Interface edits to an antibody Fv against an Arcanobacterium haemolyticum response regulator receiver protein

Target sequence: MDTTKKILVYSDNSDVRESVKRAVGRKVGHTSTPIEWVEGATPDGTILKIREAEEACEPFDLLILDAETPKLGGIGLGKMVRDEINEEIPYIVLIARPQDEWLARVARPEAILNYPTDLPQLTTSVESLIG

Starting Fv: VH: QVQLQQSGADLVRPGASVKLSCTASGFKLLFYKIHWVKQRPEQGLEWIGRIFLKYGDIKYAPKFQDKATLTADTSSNTAYLQLSSLTSEDTAVYYCGRMYYDSSWGQGTTLTVSS VL: DIVMTQSQKLMSTSVGDRVSITCKASQIIALFVAWYQQKPGQSPKPLIYLMSNRYTGVPDRFTGSGSGTDFTLTINNVQSDDLADYFCLQYAQLPETFGAGTKLELK

Modelled complex:
């Protein structure tokens, strides 16, 4: 029985969200497991969606977080979710500049990828983490 | 309105135990981590630990591992800090709260340990 | 444990001034620092999280900045209501640790 995997993509930039969804697709890598995509465009809206999933006992399986999102970047959001909402949800941080990797590592994401350069690797990371 | 109402001031003897309470309103305690912090006038603020009922997850600062016990009760929406083997070093104000994005602190409970 | 050092224990200022309160971490903590304000007899009030984000209701004259290990809370146009103790907190790793505090008072 294939259980749908729920993935949240977080960015204020709709092009980033669409590029992520296009790169990963509707299934987990080469498996038959379908993906339910949920988009987060703002900090408050995204935190609310994550909290609501927790209250419904249907937590997200993966977060893909754009570090360049204004007000609350993906590094901060990922750390906050892990620290205050759910320690078990894996997350991937997308960084715009390779030199920001050291900052992202303090949050201990499961993967750090350069956007858009590492988009071809994104499916592999998703399959490795939730496949 | 998110609120955390803490129990009133307490005066206890050395060697005793005490259980301080922190009752949440405006949110379900089950889904939030509740942190506890100790403050002494000349020693500043010290993080004691936190409890997350939904996952049965409790963490303590090493200094408080053998001093503090965190519990909570969903039916009363209340978190508890139990302090054992009280000494004068335990005289402090104790705060409970949510932290980071959803930060909200209780009003504090003054504990006095006096012989 | 990560040590948070507020080297300025006491700062004297005047209404209308610009004040900078500093905090240094013993290791890189990226942006995982918060600032709290505390007045006598009150619980700590959250001001800043994630180094630079103001909590709701905090005036925009309070700003946070920093660079991995060195962090600053800046108060522009100091008001008498801003006279308080200010604490930094790191939450990059457990146990969470506070600075010893900086008291802001009138000259």
């Amino acid at each position: 029985m294939d259980t749908t995997k729920k993935i949240l993509v977080y960015s204020d930039n709709s092009d980033v969200r669409e590029s992520v969804k296009r790169a990963v697709g509707r299934k987990v890598g080469h498996t038959s497991t379908p993906i339910e995509w949920v988009e987060g465009a703002t900090p408050d809206g995204t935190i609310l969606k994550i909290r609501e999933a927790e209250e419904a006992c249907e937590p997200f399986d993966l977060l893909i977080l754009d570090a360049e999102t204004p007000k609350l970047g993906g590094i901060g959001l990922g750390k906050m979710v892990r620290d205050e909402i759910n320690e078990e949800i894996p997350y991937i941080v997308l960084i715009a500049r390779p030199q920001d990797e050291w900052l992202a590592r303090v949050a201990r994401p499961e993967a750090i990828l350069n956007y858009p350069t590492d988009l071809p690797q994104l499916t592999t990371s998703v399959e490795s983490l939730i496949g | 309105q998110v609120q955390l109402q803490q129990s009133g001031a307490d005066l206890v003897r050395p060697g005793a135990s005490v259980k301080l309470s922190c009752t949440a309103s405006g949110f379900k305690l089950l889904f939030y981590k509740i942190h506890w912090v100790k403050q002494r006038p000349e020693q500043g603020l010290e993080w004691i630990g936190r409890i997350f009922l939904k996952y049965g997850d409790i963490k303590y600062a090493p200094k408080f591992q053998d001093k503090a016990t965190l519990t909570a009760d969903t039916s009363s929406n209340t978190a508890y800090l139990q302090l054992s083997s009280l000494t004068s070093e335990d005289t402090a104000v104790y705060y409970c709260g949510r932290m980071y994005y959803d930060s909200s602190w209780g009003q504090g409970t003054t504990l006095t340990v006096s012989s | 444990d990560i040590v948070m050092t507020q080297s300025q224990k006491l700062m004297s200022t005047s209404v209308g001034d610009r004040v900078s309160i500093t905090c240094k971490a013993s290791q890189i903590i990226a942006l995982f620092v918060a600032w709290y304000q505390q007045k006598p007899g009150q619980s700590p009030k959250p001001l800043i999280y994630l180094m630079s984000n103001r909590y709701t209701g905090v005036p925009d004259r309070f700003t946070g900045s920093g660079s991995g290990t060195d962090f600053t809370l800046t108060i522009n146009n100091v008001q008498s209501d801003d006279l308080a103790d200010y604490f930094c907190l790191q939450y990059a790793q457990l146990p969470e640790t506070f600075g010893a505090g900086t008291k802001l008072e009138l000259k």

The site was mostly helical. It combined hydrophobic side chains (I47, I75, M80, I85, W102, V106) with acidic ones (D44, E54, E55, D83, E84) and basic ones (R51, K79), and loops added K71, L72, N86 and E87. Binder residues are marked heavy or light throughout, and unmarked residues belong to the target. Numbering is sequential along each chain. Nothing was measured: all structures and effects on binding came from a structure prediction model. Each mutant was made from, and compared with, the best design at that point, called the parent.

As a result of heavy Y55->F and heavy Y101->F, predicted affinity decreased. The hydroxyl of heavy Y55 had allowed hydrogen bonding with E54 and N86, and that of heavy Y101 with D44. The phenylalanines still lay against the target but made none of these bonds, and the salt bridges from heavy K33 and heavy R50 to E87 also went. Lost polar contacts were a plausible cause, though the two edits could not be separated.

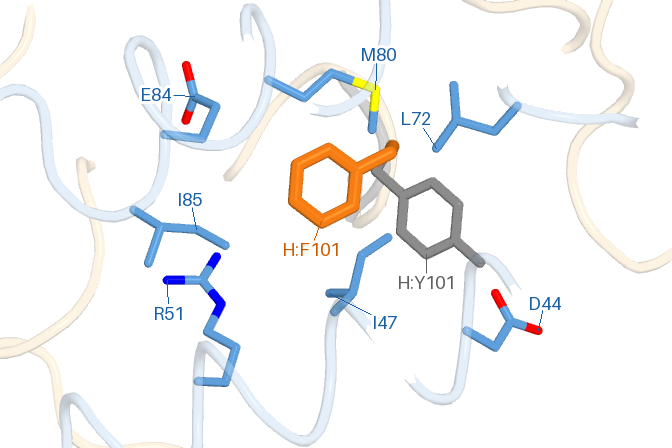
Heavy Y101->F near D44, I47, M80 and E84, with the old side chain in gray, the new one in orange and target residues in blue. These views use one predicted model apiece and draw its polar contacts as dashes; some don't hold up in repeat predictions, and the text doesn't count them.

The light A92->L mutant showed essentially unchanged binding in the model. Alanine had made a backbone hydrogen bond to K79, whereas leucine rested against V106. The salt bridges to E87 were lost again, this time at no net cost, which suggested that they were not essential. The starting design remained the parent.

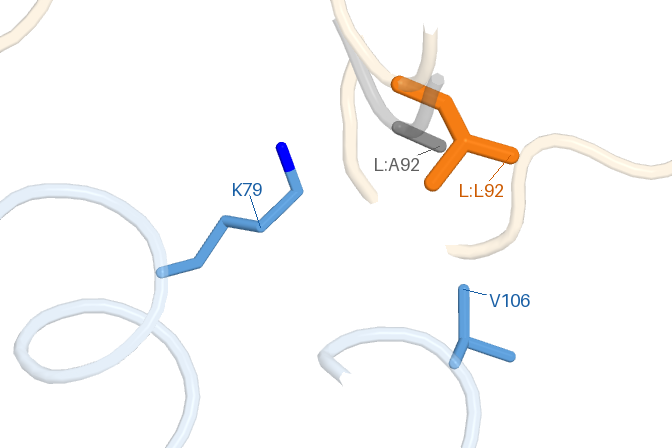
Light A92->L with target K79 and V106.

Heavy F31->I with heavy Y32->F appeared to impair predicted binding. Heavy I31 still touched E55 but lacked the backbone hydrogen bond that heavy F31 had made to R51. Heavy F32 stayed against R51, as the tyrosine had. The contacts changed little and gave no firm explanation, and the pair was dropped.

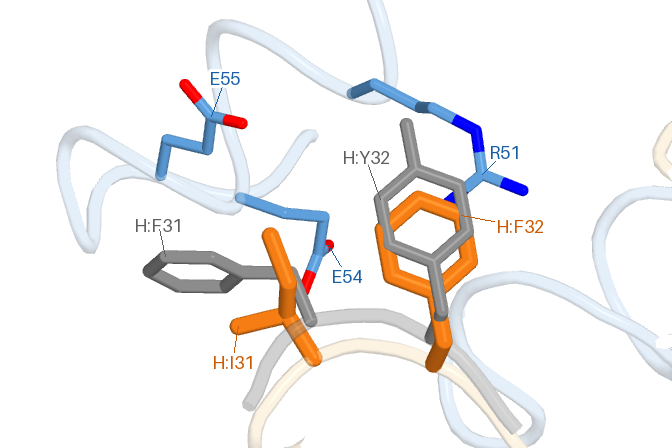
Heavy F31->I and heavy Y32->F beside R51, E54 and E55.

Note on heavy Y101->G with light A92->S: predicted binding went down sharply. Heavy Y101 had lain across I47, L72 and M80 while hydrogen bonding to D44, and glycine only grazed M80. Light S92 kept a faint contact with K79 in place of the backbone bond. That bond had already proved expendable with leucine, so uncovering the hydrophobic patch seemed the likelier cause.

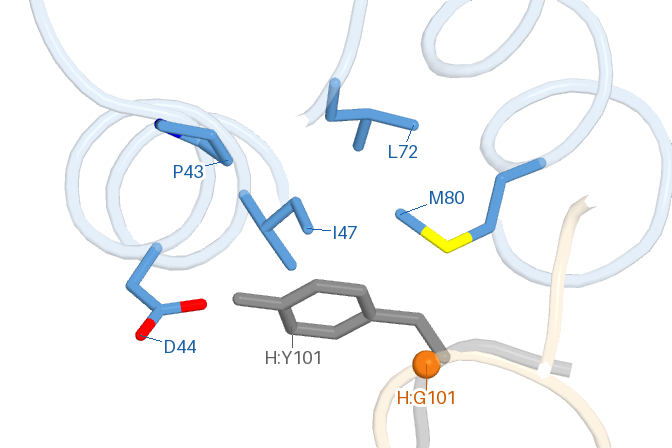
Heavy Y101->G with P43, D44, I47, L72 and M80.

After heavy Y101->L and light F32->V, computed affinity held about level. Heavy L101 gave up D44 and L72 but covered I47, M80, E84 and I85. Light V32 kept K79 and no longer reached V106 or A107. The Fv also shifted on the target and lost its salt bridges to E87. An aliphatic side chain could apparently stand in for the ring over I47 and M80, but with no gain the parent stayed.

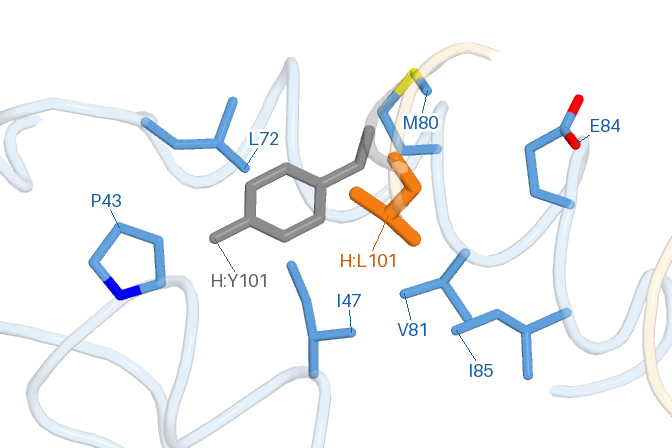
Heavy Y101->L among I47, L72, M80, E84 and I85.

The mutant carrying light I28->L and light F32->L showed about the same predicted binding as the parent. Light I28 had leaned on W102, while its replacement found no lasting partner. Light L32, like valine before it, retained only K79. Contact with W102, V106 and A107 could evidently be thinned with little penalty. Neither edit was kept.

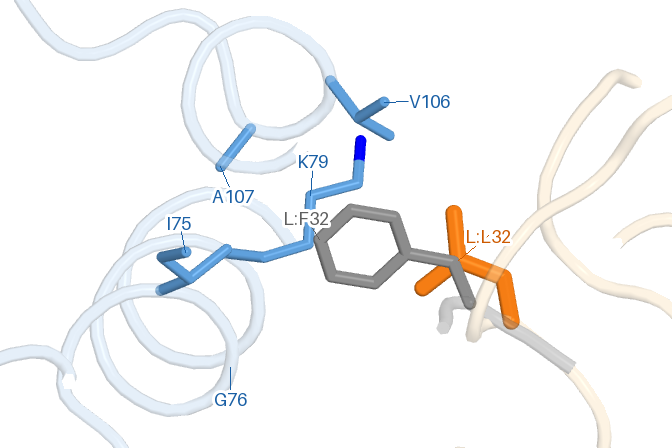
Light F32->L with I75, G76, K79, V106 and A107.

Heavy F52->L with light Y91->D appeared to have little effect on modelled binding. Leucine only brushed I85, where the ring had sat firmly. Light D91 preserved the hydrogen bond to K79, as was reasonable for a bond made through the backbone. An acid was thus tolerated here, although the pair was not carried forward.

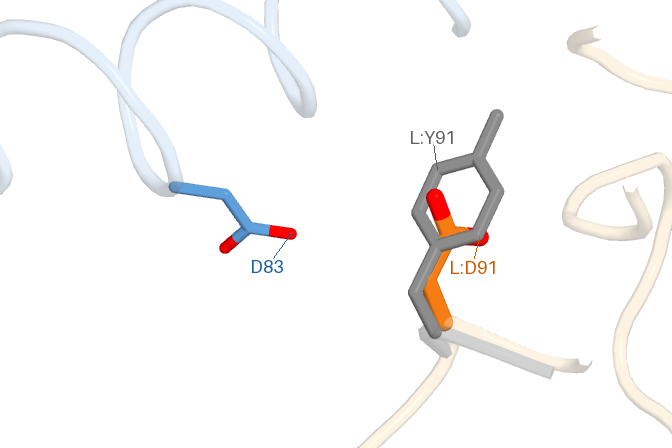
Light Y91->D with target D83.

Note on heavy F31->K with heavy Y100->N: predicted binding stayed roughly put, and so did the parent. Lysine lost the contacts with R51 and E55. Asparagine scarcely reached E84, where tyrosine had covered D83 and E84. Heavy Y101 also lost its bond to D44, while light F32 gained I75 and G76. Either those gains compensated or the lost contacts had been worth little.

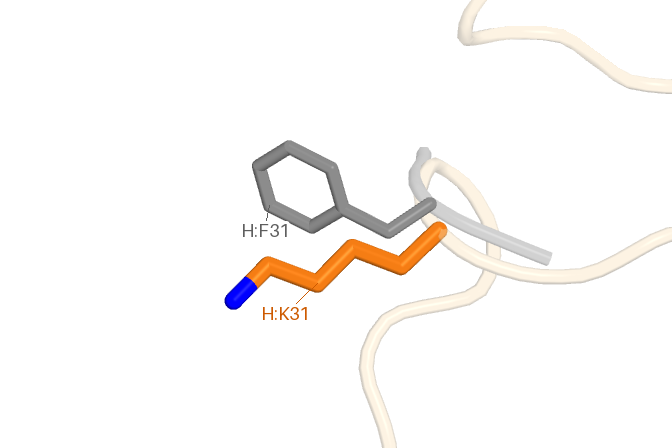
Heavy F31->K, with the old binder laid onto the new pose and no target residue near enough to draw.

As a result of heavy F31->K and light F32->K, predicted affinity fell steeply. The model could not place the Fv reliably, so there were no new contacts to read. Heavy K31 had just been tolerated, which cast suspicion on light K32. Phenylalanine, valine and leucine at that position had all rested against K79, and a lysine there might have been repelled by it.

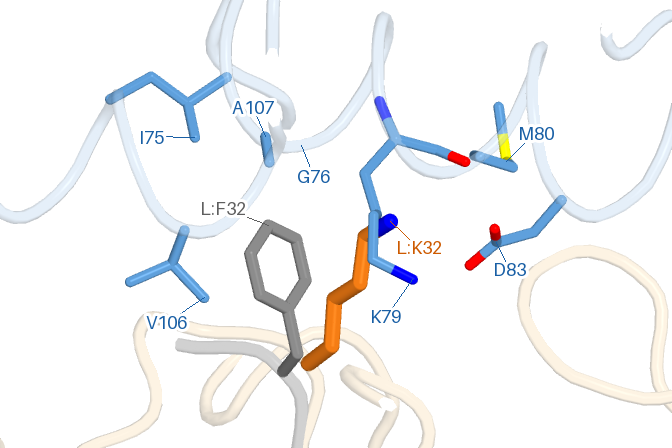
Light F32->K laid onto the parent's pose, near I75, K79, M80, D83 and V106.

The light A30->V mutant showed no clear change in computed binding and was set aside. Valine kept V106 and exchanged L103 for W102, while light L31 took over L103. On the heavy side, heavy Y101 gained P43 and the E87 salt bridges lapsed. The added bulk seemed to redistribute hydrophobic contact without improving it.

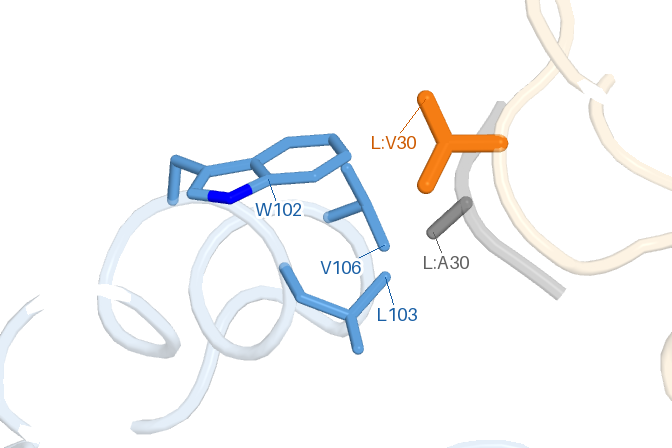
Light A30->V with W102, L103 and V106.

Heavy F31->L with heavy Y32->I appeared to leave predicted binding where it was, and the parent stood. The contacts of the two aromatic residues with R51 and E55 faded to slight touches on E84 and R51, and heavy R98 came near the like charge of R51. Neither ring seemed necessary. The backbone bond to R51 was also gone here, so its loss did not account for the earlier decline at these positions.

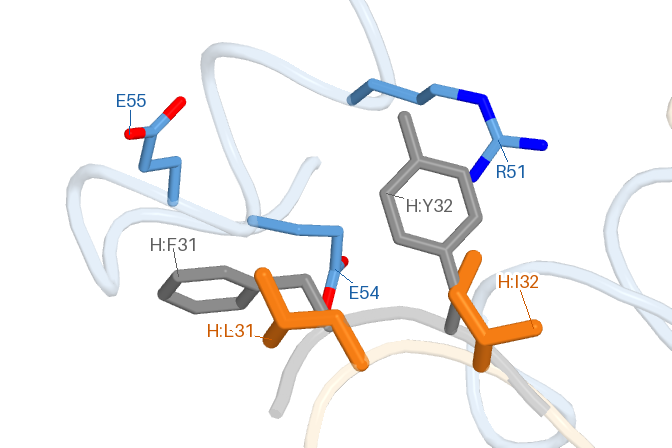
Heavy F31->L and heavy Y32->I beside R51, E54 and E55.

Note on heavy K33->F with light Y91->E: predicted binding went up, and this mutant became the parent. Heavy K33 had bonded to the backbone of R82 and D83 and paired with E87. Phenylalanine gave those up, stayed against D83 and E84, and added I85. Light E91 kept the backbone bond to K79, and heavy Y100 gained hydrogen bonds to K79 and D83 along with contact to M80. The ring may have suited the nonpolar surface at I85, and the acid may have complemented K79, but neither edit was tested alone.

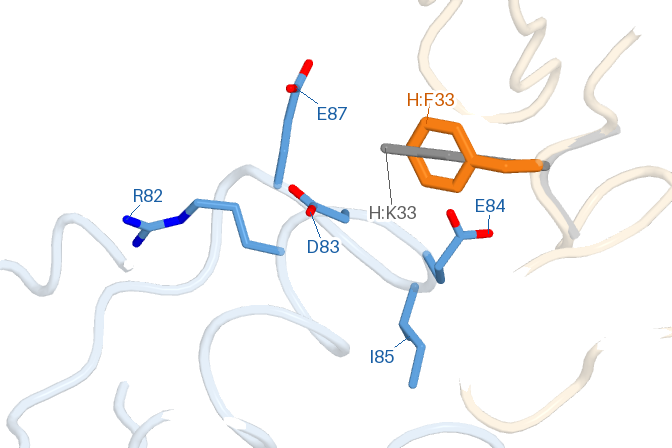
Heavy K33->F with R82, D83, E84, I85 and E87.

With heavy Y101->K and light L50->H, modelled affinity held near that of the new parent. Lysine replaced the hydrogen bond to D44 with a salt bridge and still lay along I47 and M80, presumably through its methylene chain. Histidine met G76 and M80 just as leucine had. This fitted the idea that covering the patch mattered more than having a ring. The edits were not retained.

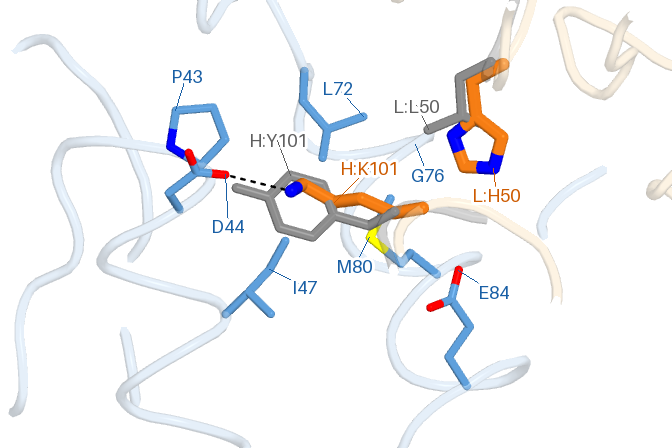
Heavy Y101->K and light L50->H near D44, I47, L72, G76 and M80.

The mutant combining heavy F52->R and light F32->L showed greatly reduced predicted binding. Heavy F52 had only skimmed I85. Arginine hydrogen bonded to its backbone, and nearby heavy Y55 lost its hold on E54 and N86. Light L32 kept K79 but shed I75, V106 and A107. Since that leucine had been tolerated in the earlier parent, disturbance of heavy Y55 by the arginine was the more plausible explanation, though unproven.

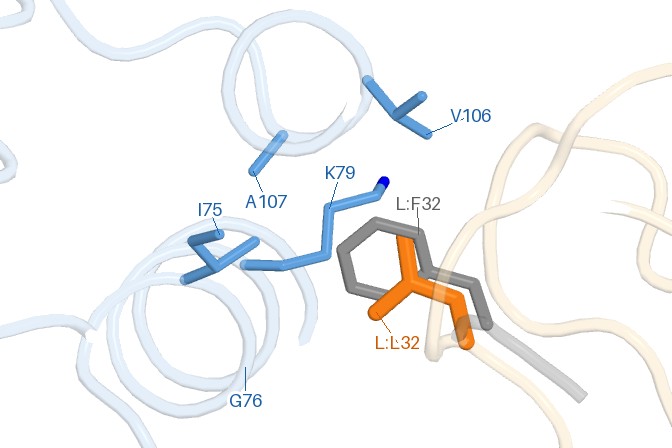
Light F32->L near I75, G76, K79, V106 and A107.

Heavy D102->E appeared to improve binding in the model, and it was carried forward. Glutamate preserved the salt bridge to R51 and also reached M80. Heavy Y101 regained L72 and light Y49 bonded to the backbone of K71, while heavy Y100 lost its bonds to K79 and D83 and light L50 left M80. As the only edit, it could be credited with the gain. The extra methylene probably let the side chain touch the hydrophobic patch while keeping its charge paired.

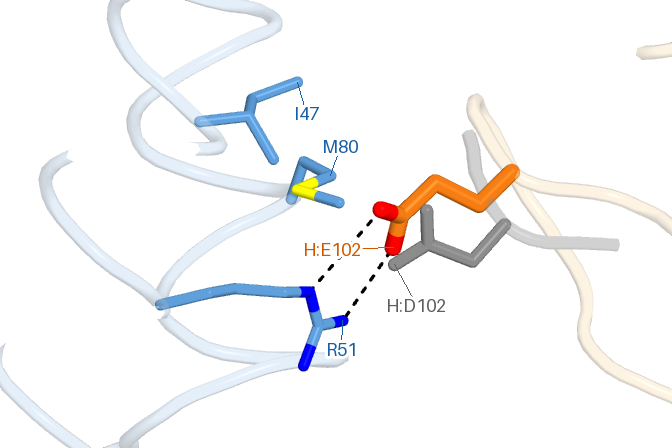
Heavy D102->E with I47, R51 and M80.

Note on light Y49->T with light A92->L: computed binding went up, giving a new parent. Threonine at the framework position lost the bond to K71 and made no persistent contact. Light L92 reached V106 and this time also kept the backbone bond to K79. Heavy R50 traded a bond to the D83 backbone for a salt bridge with E87. E84 exchanged heavy H35 for backbone bonds from heavy Y101 and heavy E102, and it was no longer close to the like charge of light E96. The leucine alone had been neutral earlier, so the gain may have depended on the threonine or on the intervening edits.

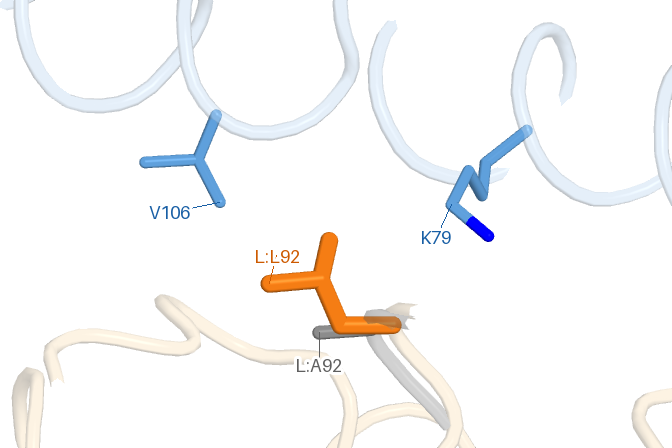
Light A92->L beside K79 and V106.

As a result of heavy Y32->K and heavy Y55->F, predicted affinity decreased, and the parent was kept. Heavy K32 still lay against R51 but brought a positive charge next to it. Heavy F55 stayed on N86 without the hydrogen bond. Either change could have been costly. Both mutants lacking the heavy Y55 hydroxyl had now declined, though each carried another edit.

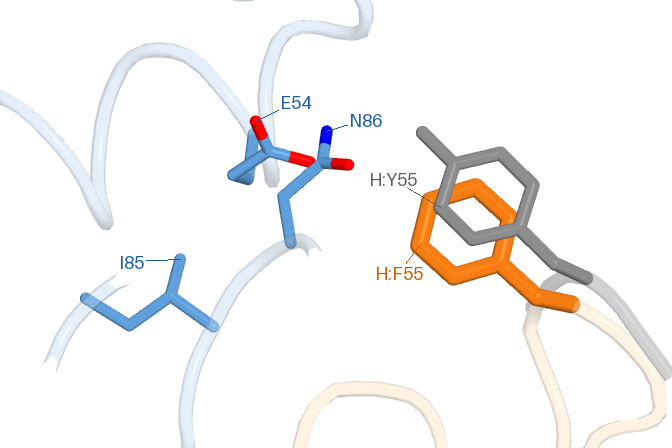
Heavy Y55->F with E54, I85 and N86.

The best design overall carried heavy K33->F, heavy D102->E, light Y49->T, light Y91->E and light A92->L. It was predicted to bind far better than the starting Fv, and its interface was modelled with confidence.

Final Fv: VH: QVQLQQSGADLVRPGASVKLSCTASGFKLLFYFIHWVKQRPEQGLEWIGRIFLKYGDIKYAPKFQDKATLTADTSSNTAYLQLSSLTSEDTAVYYCGRMYYESSWGQGTTLTVSS VL: DIVMTQSQKLMSTSVGDRVSITCKASQIIALFVAWYQQKPGQSPKPLITLMSNRYTGVPDRFTGSGSGTDFTLTINNVQSDDLADYFCLQELQLPETFGAGTKLELK

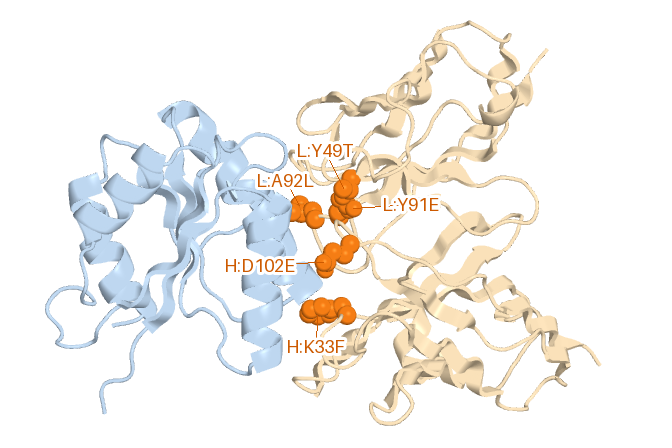
The whole final complex, with the target in pale blue, the binder in pale orange and side chains that differ from the start as orange spheres.

The predictions favored a binder that covered the hydrophobic patch at I47 and M80 while pairing the polar groups around it. Heavy position 101 appeared to need a substantial side chain, with tyrosine, leucine and lysine all serving. At heavy 102, glutamate was preferred to aspartate and reached both R51 and M80. Along the stretch from D83 to E87, the favored arrangement had phenylalanine at heavy 33, a hydrogen-bonding tyrosine at heavy 55, and backbone bonds from heavy 101 and 102 to E84. Around K79 it had a nonpolar residue at light 32 and backbone bonds from light E91 and light L92, with the leucine also reaching V106. Of the retained edits, all but heavy D102->E were supported only as pairs.

The predictions disfavored glycine at heavy 101, loss of the heavy Y55 hydroxyl, arginine at heavy 52, and lysine facing a target positive charge, as at light 32 beside K79 or heavy 32 beside R51. Each of these cautions was inferred from double mutants. Although the site was rich in acids, no mutant that added a positive charge improved predicted binding.